# Fitting a minibinder to coenzyme A pyrophosphatase

How do we get a small protein to hold a surface that mixes greasy side chains, charged groups and glycine-rich loops? Covering the greasy parts pays, but every polar group we take away from water needs a new partner. That is the problem posed by this site on coenzyme A pyrophosphatase from Chloroflexota.

Here is the target: MPYGRPTGVVGEGANGPRLGGVLLLLYCVEEELHLVLTRRPDYDGVHSGQVSFPGGRHEPPEALTTTALRETWEEIGIPASEIELLGELTPLYVIPSNFEVHPFVGHYIGTGRPRFSPDVREVAAILEVPLRLLLDPTTRVEELMELRGGLRLRVPCFRVGEHAVWGATAMMLSEFLERLRYVRYVEEHPFI

And here is our starting binder, 64 residues long: MEARFEYQGFSFVLIYEPETGEYELFFLDSNGNYDYSYLSDFSEDELLKIAEAGKEAIKRKYNQ

Structure prediction before any mutation:
């Protein structure tokens, strides 16, 4: 089980978890790789300001790759025809929502920076993140969350400017970055 | 003071510090290691419910 997820109940019912797809979209700006994240509108309660990859709920009978590409187009305006899929990361079970997220990796095949066109009903901001920022170990931090009744949590996250990226998005980023570090190490030391 | 407990099929640890009156909640992964990653996906109300189950486990363990 990737990420060391617990072996507990995935949810009750005959249907199993809900499925979704997200896209880790890579592109190059001035010879530097970036990825794009979205921030939810602040007025939406529990998920206010949350940062995630473009993506959303699976709508059968489409394939999950189609889910990720369709939601990317709907949320940030980048059509599937401008994206080449490279592969996928390990599916991630999100306990509170009984939701299984399938992350795909793609790259923008157009010229230059993608022309993002965010849907303001779902996206409050586009975050364009250089990979060098995420690879810097000082970006990975632990933040203290204090709740009612004296309850405290230590939450691992990536600090991206003024944003904290945590939860499922942070776990998918962590897997991607570990794979990226391994590839760079092998390319720099090909016979080790 | 601390107790392991199950909630809805998942494993947790609640640590209570009597000198501050504060609680700290941890998620346990399938290997029994503390995992901080998933707690941030829960709502505050859900986390408080999980913490109440942990407080009952502490009471049972320490006869409080």
């Amino acid at each position: 089980m990737p990420y060391g997820r617990p072996t507990g109940v995935v949810g009750e019912g005959a249907n199993g978890p809900r499925l979704g797809g997200v896209l880790l979209l890579l592109y190059c700006v001035e010879e530097e790789l970036h990825l794009v994240l979205t921030r939810r509108p602040d007025y939406d309660g529990v998920h206010s300001g949350q940062v995630s990859f473009p993506g959303g709920r699976h709508e059968p009978p489409e394939a999950l790759t189609t889910t990720a590409l369709r939601e990317t187009w709907e949320e940030i305006g980048i059509p599937a025809s401008e994206i080449e899929l490279l592969g996928e990361l390990t599916p991630l079970y999100v306990i509170p929502s009984n939701f299984e997220v399938h992350p795909f990796v793609g790259h923008y095949i157009g010229t230059g920076r993608p022309r993002f066109s965010p849907d303001v009903r779902e996206v409050a901001a586009i975050l364009e993140v250089p990979l060098r920022l995420l690879l810097d170990p000082t970006t990975r931090v632990e933040e203290l969350m204090e709740l009612r009744g004296g309850l405290r949590l230590r939450v691992p996250c990536f600090r991206v400017g003024e944003h904290a990226v945590w939860g499922a998005t942070a776990m998918m980023l962590s897997e991607f970055l570990e794979r990226l570090r391994y590839v760079r190490y092998v390319e720099e030391h090909p016979f080790i | 003071m601390e107790a392991r407990f199950e909630y809805q099929g998942f494993s947790f640890v609640l640590i209570y510090e009597p000198e501050t009156g504060e609680y700290e909640l941890f998620f346990l992964d399938s290997n029994g290691n503390y995992d901080y990653s998933y707690l941030s996906d829960f709502s505050e109300d859900e986390l408080l419910k999980i913490a109440e189950a942990g407080k009952e486990a502490i009471k049972r363990k320490y006869n409080q």

All the structures and binding effects we discuss are computed, and none is measured. Each trial is compared with the baseline, the best design up to that point.

## 1. Y36I + L48D

We begin with two binder replacements: a loop tyrosine becomes isoleucine, and a helix leucine becomes aspartate. The starting design cannot be placed reliably on the target, so we cannot say what either old residue touches.

With Y36I + L48D, this binder is predicted to grip the target worse. Its placement is also uncertain. Aspartate is a poor helix former, which may contribute, but we cannot separate the two replacements. We keep neither.

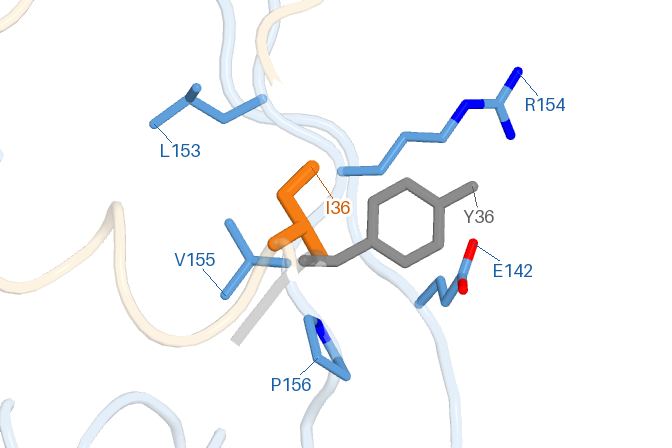
Binder replacement Y36I, with the old side chain in gray, the new one in orange, and target residues E142 and L153 to P156 in blue. Here and below, any dashes link polar atoms that lie close in one sampled model; the description keeps to bonds found in a majority of the models.

## 2. Y38F + D41N

Now we take the hydroxyl off binder Y38 and the charge off binder D41, both loop residues with unknown partners. Once Y38F + D41N is made, the binder is expected to grip about as tightly as the baseline does. Both replacements roughly preserve shape, and no dependable pose emerges. The baseline stays.

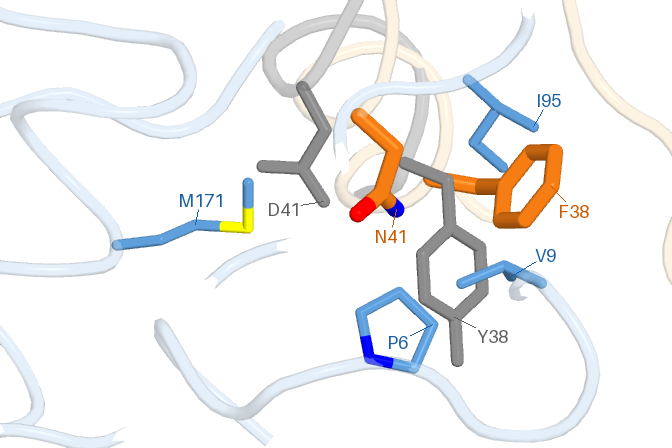
Y38F + D41N with target P6, V9, I95 and M171, the old binder overlaid on the new pose.

## 3. Y38D + D41N

Take the same two loop positions, but put aspartate at 38. The predicted grip of the Y38D + D41N variant loosens, and we set it aside.

Notice that it differs from the previous variant only at position 38. Alongside N41, then, a short acid fares worse than an aromatic ring, perhaps because its charge is costly to remove from water. We have no trustworthy contacts to check that against.

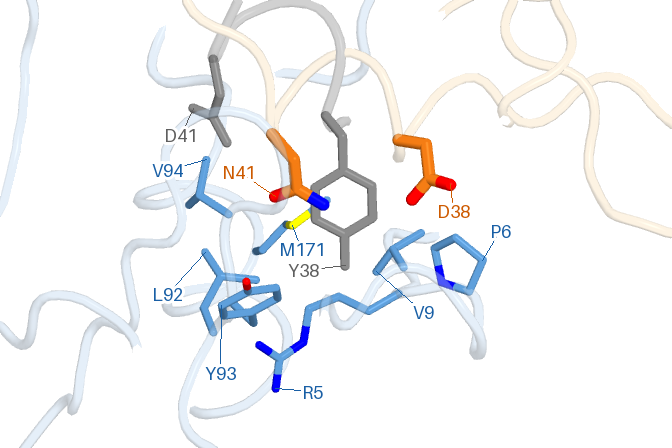
Y38D + D41N with target residues including P6, Y93, V94 and M171.

## 4. L25M

In the binder's third strand, L25, whose contacts are unresolved, becomes the more flexible methionine. L25M makes predicted binding no different. The pose remains unsettled, and one greasy side chain may simply stand in for another. We stay with leucine.

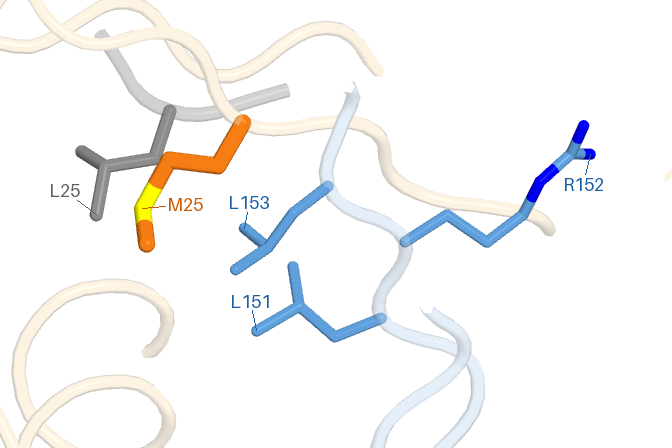
L25M beside target L151, R152 and L153.

## 5. A51E

Over in the binder's helix, A51, with no partner we can assign, trades its methyl group for a long acidic side chain. With A51E, the binder is computed to grip the target worse. We have no reliable pose, but added bulk or charge could be unwelcome in nonpolar surroundings. Alanine stays.

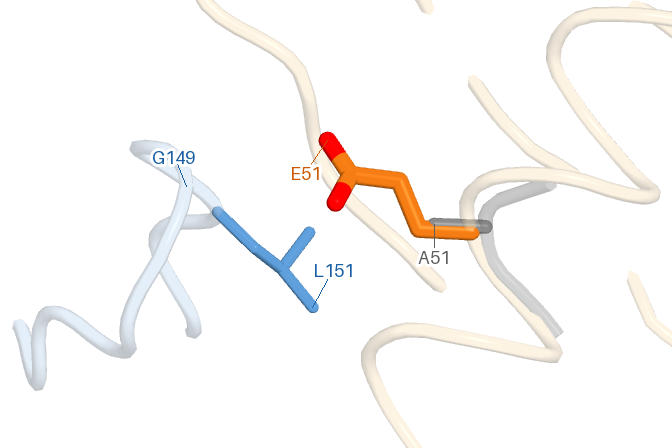
A51E near target G149 and L151.

## 6. Q8V

Next, binder Q8, a polar loop residue of unknown contacts, becomes a branched, nonpolar valine. Once Q8V is made, the modelled binder holds on about as tightly as the baseline does. There is still no firm placement to interpret, and we leave the replacement behind.

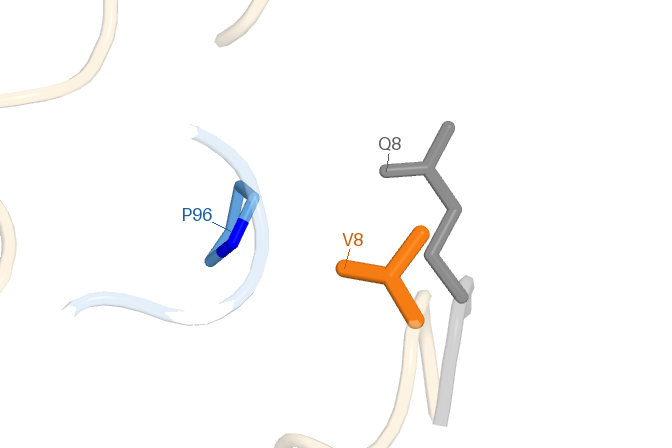
Q8V with target P96.

## 7. L14F + Y38H

Here we enlarge L14 in the binder's second strand and give loop position 38 a smaller, more polar ring. Neither old residue has established partners. The expected grip of the L14F + Y38H variant loosens. Either replacement could be responsible, and the uncertain pose cannot tell us which. Both are dropped.

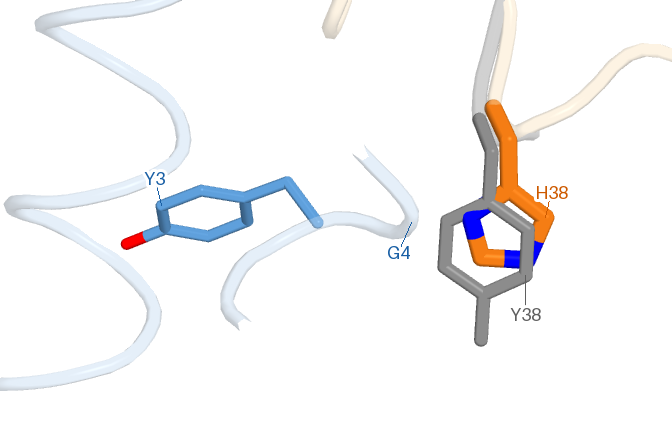
Y38H with target Y3 and G4, the old binder overlaid on the new pose.

## 8. S30D + D45P

What about an acid at binder loop position 30, together with a proline at 45 in the helix? Again, the old contacts are unknown. S30D + D45P makes no real difference to computed binding. Proline often disturbs a helix, but we see no net penalty and have no secure pose to explain why. The baseline is unchanged.

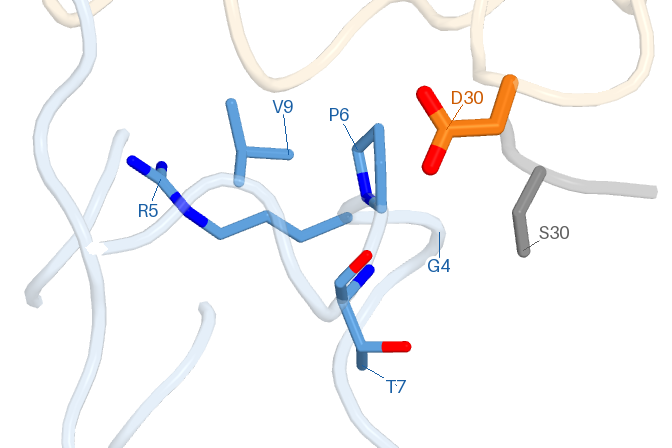
S30D beside target G4, R5, P6, T7 and V9.

## 9. L48M

We return to binder L48, its partners still unassigned, and this time keep it hydrophobic. With L48M, the binder is predicted to grip about the same. Methionine suits helices and is close to leucine in size, which may be why it is tolerated, though the placement remains doubtful. We keep leucine.

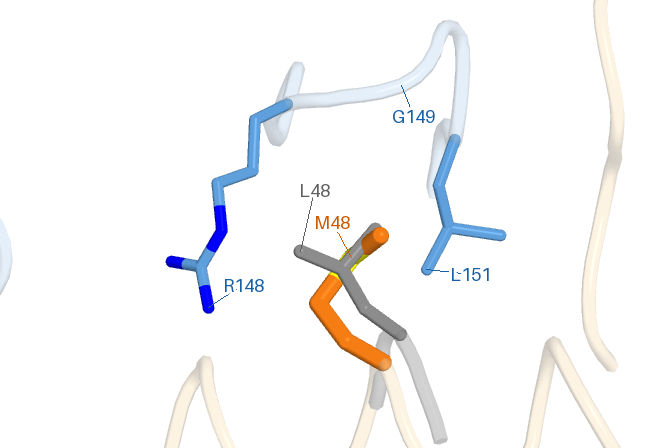
L48M near target R148, G149 and L151.

## 10. Y23R + D41E

Now Y23 in the binder's third strand becomes arginine, and the loop acid D41 grows by one methylene. We know the contacts of neither old residue. Once Y23R + D41E is made, the binder is expected to grip the target more tightly than the baseline does.

We also get a pose we can read. Binder R23 hydrogen-bonds to the backbone of target G149, while its own backbone pairs with target G150 and R152. Binder E41 rests against target V94 and P96. Arginine is a good donor for exposed loop carbonyls, and glutamate's extra carbon may help it reach the nonpolar patch. We cannot divide the credit, so the pair goes forward together as our new baseline.

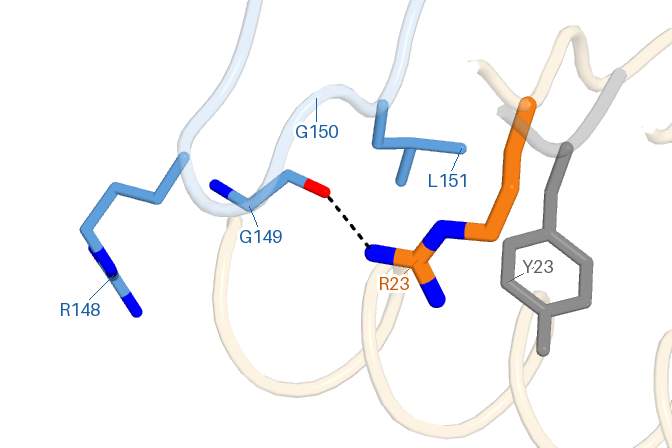
Y23R beside target R148, G149, G150 and L151.

## 11. E41V

Binder E41 lies against target V94 and P96, so what happens when it becomes nonpolar itself? The predicted grip of the E41V variant neither tightens nor loosens.

Valine touches target V94, G167, A168 and M171, and the whole binder shifts. Binder Y38 gains contacts with target Y93 and I95, while binder L25 and Y36 lose hydrogen bonds to the backbone of target R152 and R154. The gains and losses plausibly cancel. We retain glutamate.

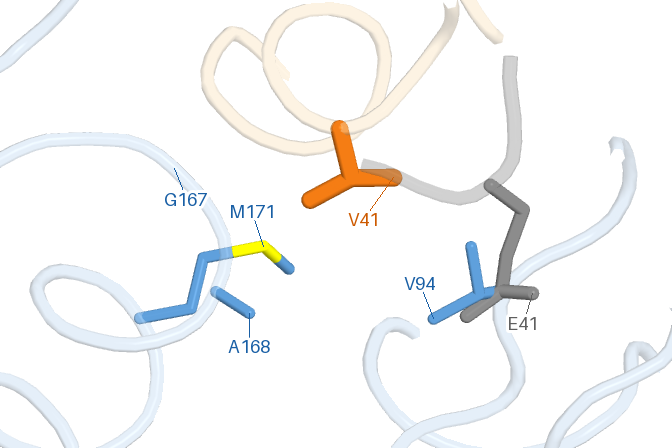
E41V with target V94, G167, A168 and M171, the old binder overlaid on the new pose.

## 12. Y34M + E41N

Y34, in the binder's fourth strand, only grazes target Y3 and now becomes methionine. Binder E41, on target V94 and P96, becomes asparagine. Y34M + E41N makes modelled binding weaker.

Binder M34 just brushes target E142, and binder N41 hardly reaches target P96. A short polar side chain may lack the packing surface that glutamate and valine both offer, although the loss of the tyrosine could matter too. Neither replacement is kept.

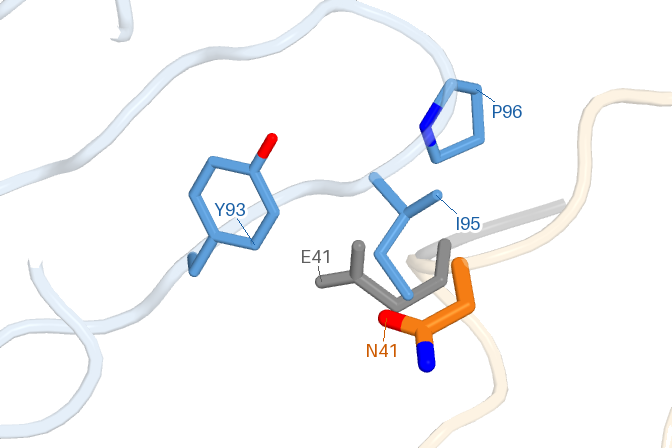
E41N with target Y93, I95 and P96, the old binder overlaid on the new pose.

## 13. N33L + Y36R

Binder N33, also in the fourth strand, makes glancing contact with target G4. Binder Y36 hydrogen-bonds to the backbone of target R154 and leans on V155 and P156 next to it. With N33L + Y36R, the binder is predicted to grip worse.

We can no longer place it with confidence. An arginine close to target R154 might be repelled, but there are no new contacts to confirm that, and the leucine may share the blame. The baseline stands.

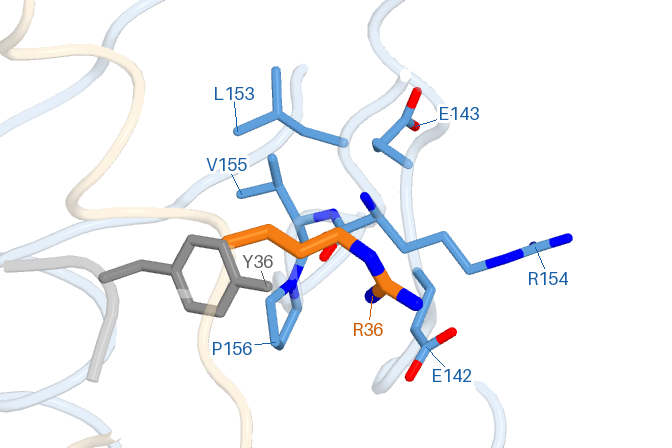
Y36R with target E142, E143 and L153 to P156, the variant overlaid on the earlier design's pose.

## 14. Y36S

Stay with binder Y36, lying along target R154, V155 and P156, and cut it down to serine. Once Y36S is made, the binder is computed to grip more tightly than the baseline does.

Serine gives up the ring's packing but still hydrogen-bonds to the backbone of target R154. Meanwhile, the pose moves. Binder G9 pairs its backbone with target V9, and binder F10 leaves target P96 for G8 and V9. Binder L25 and L39 lose contacts with target R152 and V155, respectively. A likely reading is that a small side chain lets the binder settle differently while preserving the hydrogen bond. Y36S joins the baseline.

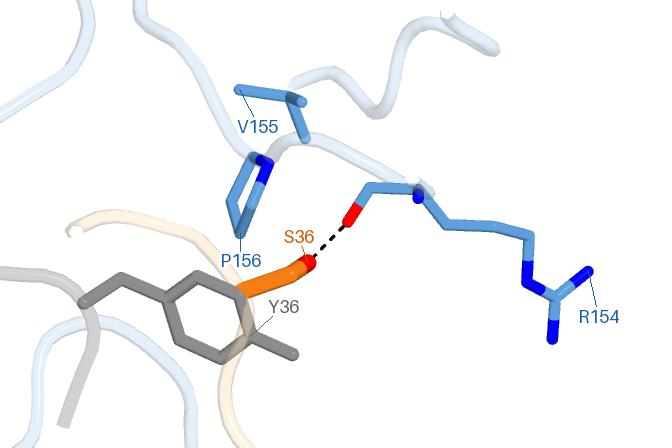
Y36S with target R154, V155 and P156, the old binder overlaid on the new pose.

## 15. Y38A

Now we shorten a nearby loop tyrosine to alanine. Binder Y38 contacts target P6, Y93, V94, I95 and M171, and hydrogen-bonds to the target backbone from Y93 to I95. The modelled grip of the Y38A variant loosens.

Alanine makes no lasting contact, and the binder moves again. Its L25 picks up target R152 and L153, but its G9 and F10 let go of target V9. A methyl group probably leaves the site unfilled and the backbone there without a partner. We do not keep it.

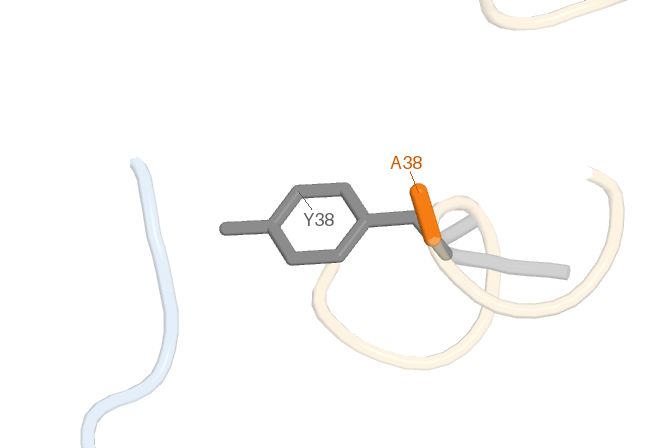
Y38A, with the old binder overlaid on the new pose and no target residue close enough to draw.

## 16. Y38Q

We take the same binder tyrosine, with its packing and its hydrogen bonds along target Y93 to I95, and try glutamine. Y38Q makes predicted binding stronger.

Glutamine hydrogen-bonds to the backbone of target Y93 and I95 and lies against target I95 and M171. Elsewhere, binder L25 engages target R152 and L153, and binder S37 reaches target M171, though contacts with target G8 and V9 are lost.

Why glutamine? It may offer a useful combination of reach, flexibility and a neutral hydrogen-bonding tip. Alanine and aspartate are shorter, and the aromatic rings are more rigid. Remember, though, that we saw phenylalanine, aspartate and histidine only in paired replacements on the starting design. Y38Q goes forward.

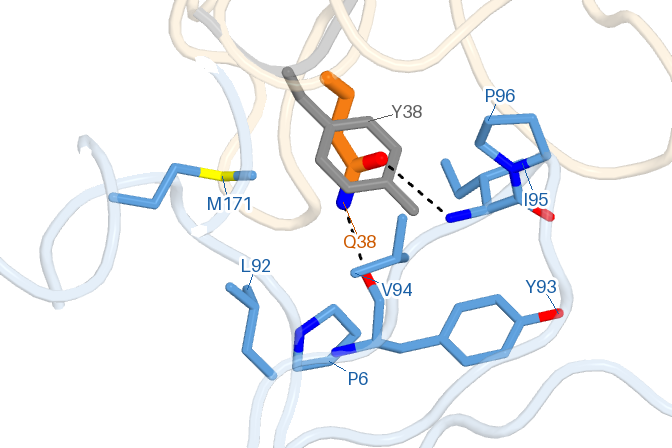
Y38Q among target P6, L92 to P96, and M171.

## 17. E22W + F42Y

E22, in the binder's third strand, forms a salt bridge with target R152, and we exchange it for tryptophan. Binder loop residue F42, which rests on target I95 and P96, gains a hydroxyl. With E22W + F42Y, this binder is expected to grip the target better.

Binder W22 lies against target E146, G150 and R152, while binder Y42 keeps the old ring's partners. The contacts with target G8 and V9 return, as binder R23, E24 and L25 each give up a contact. A broad indole against arginine may be worth more than a salt bridge competing with water, but neither replacement is tested alone. We keep both.

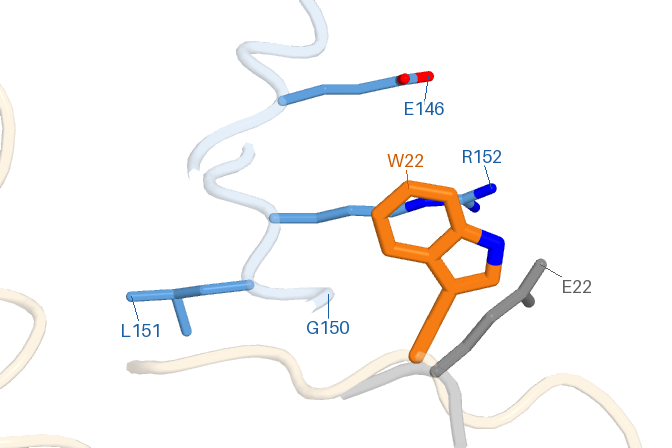
E22W beside target E146, G150, L151 and R152.

## What this target wants

Our best design carries E22W + Y23R + Y36S + Y38Q + D41E + F42Y. It is predicted to bind far better than the start, and its interface is modelled with confidence.

Here is its sequence: MEARFEYQGFSFVLIYEPETGWRELFFLDSNGNYDSSQLSEYSEDELLKIAEAGKEAIKRKYNQ

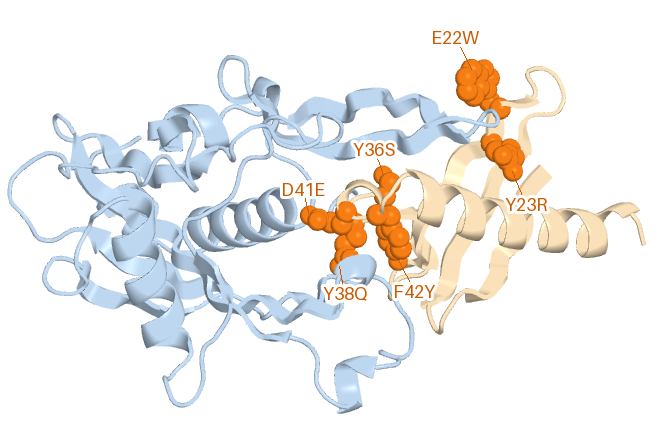
The whole final complex, with the target in pale blue, the binder in pale orange, and side chains that differ from the start as orange spheres.

So what should you take away? First, the predictions favor a binder that satisfies the target's exposed backbone. Binder G9, S11 and L28 pair with the target's main chain at T7 and V9, and binder R23 does so at G150 and R152. The clearest preferences, each isolated by a single replacement, are a small polar serine at binder position 36 and a longer, neutral glutamine at 38.

Second, they favor packing around those bonds. Binder aromatics at 10, 27 and 42 gather on target I95, and position 41 appears to need enough carbon to reach target V94, which glutamate and valine supply about equally well. Tryptophan at 22 and arginine at 23 are favored too, each as half of a pair. In the binder's helix, L47, L48 and A51 cover target L147 and L151, while the binder acids E44 and D45 meet target R148.

Finally, the predictions argue against alanine or aspartate at binder position 38 and glutamate at 51. More tentatively, since the evidence comes from paired replacements, they discourage isoleucine or arginine at 36, a short polar residue at 41, and an acid at 48.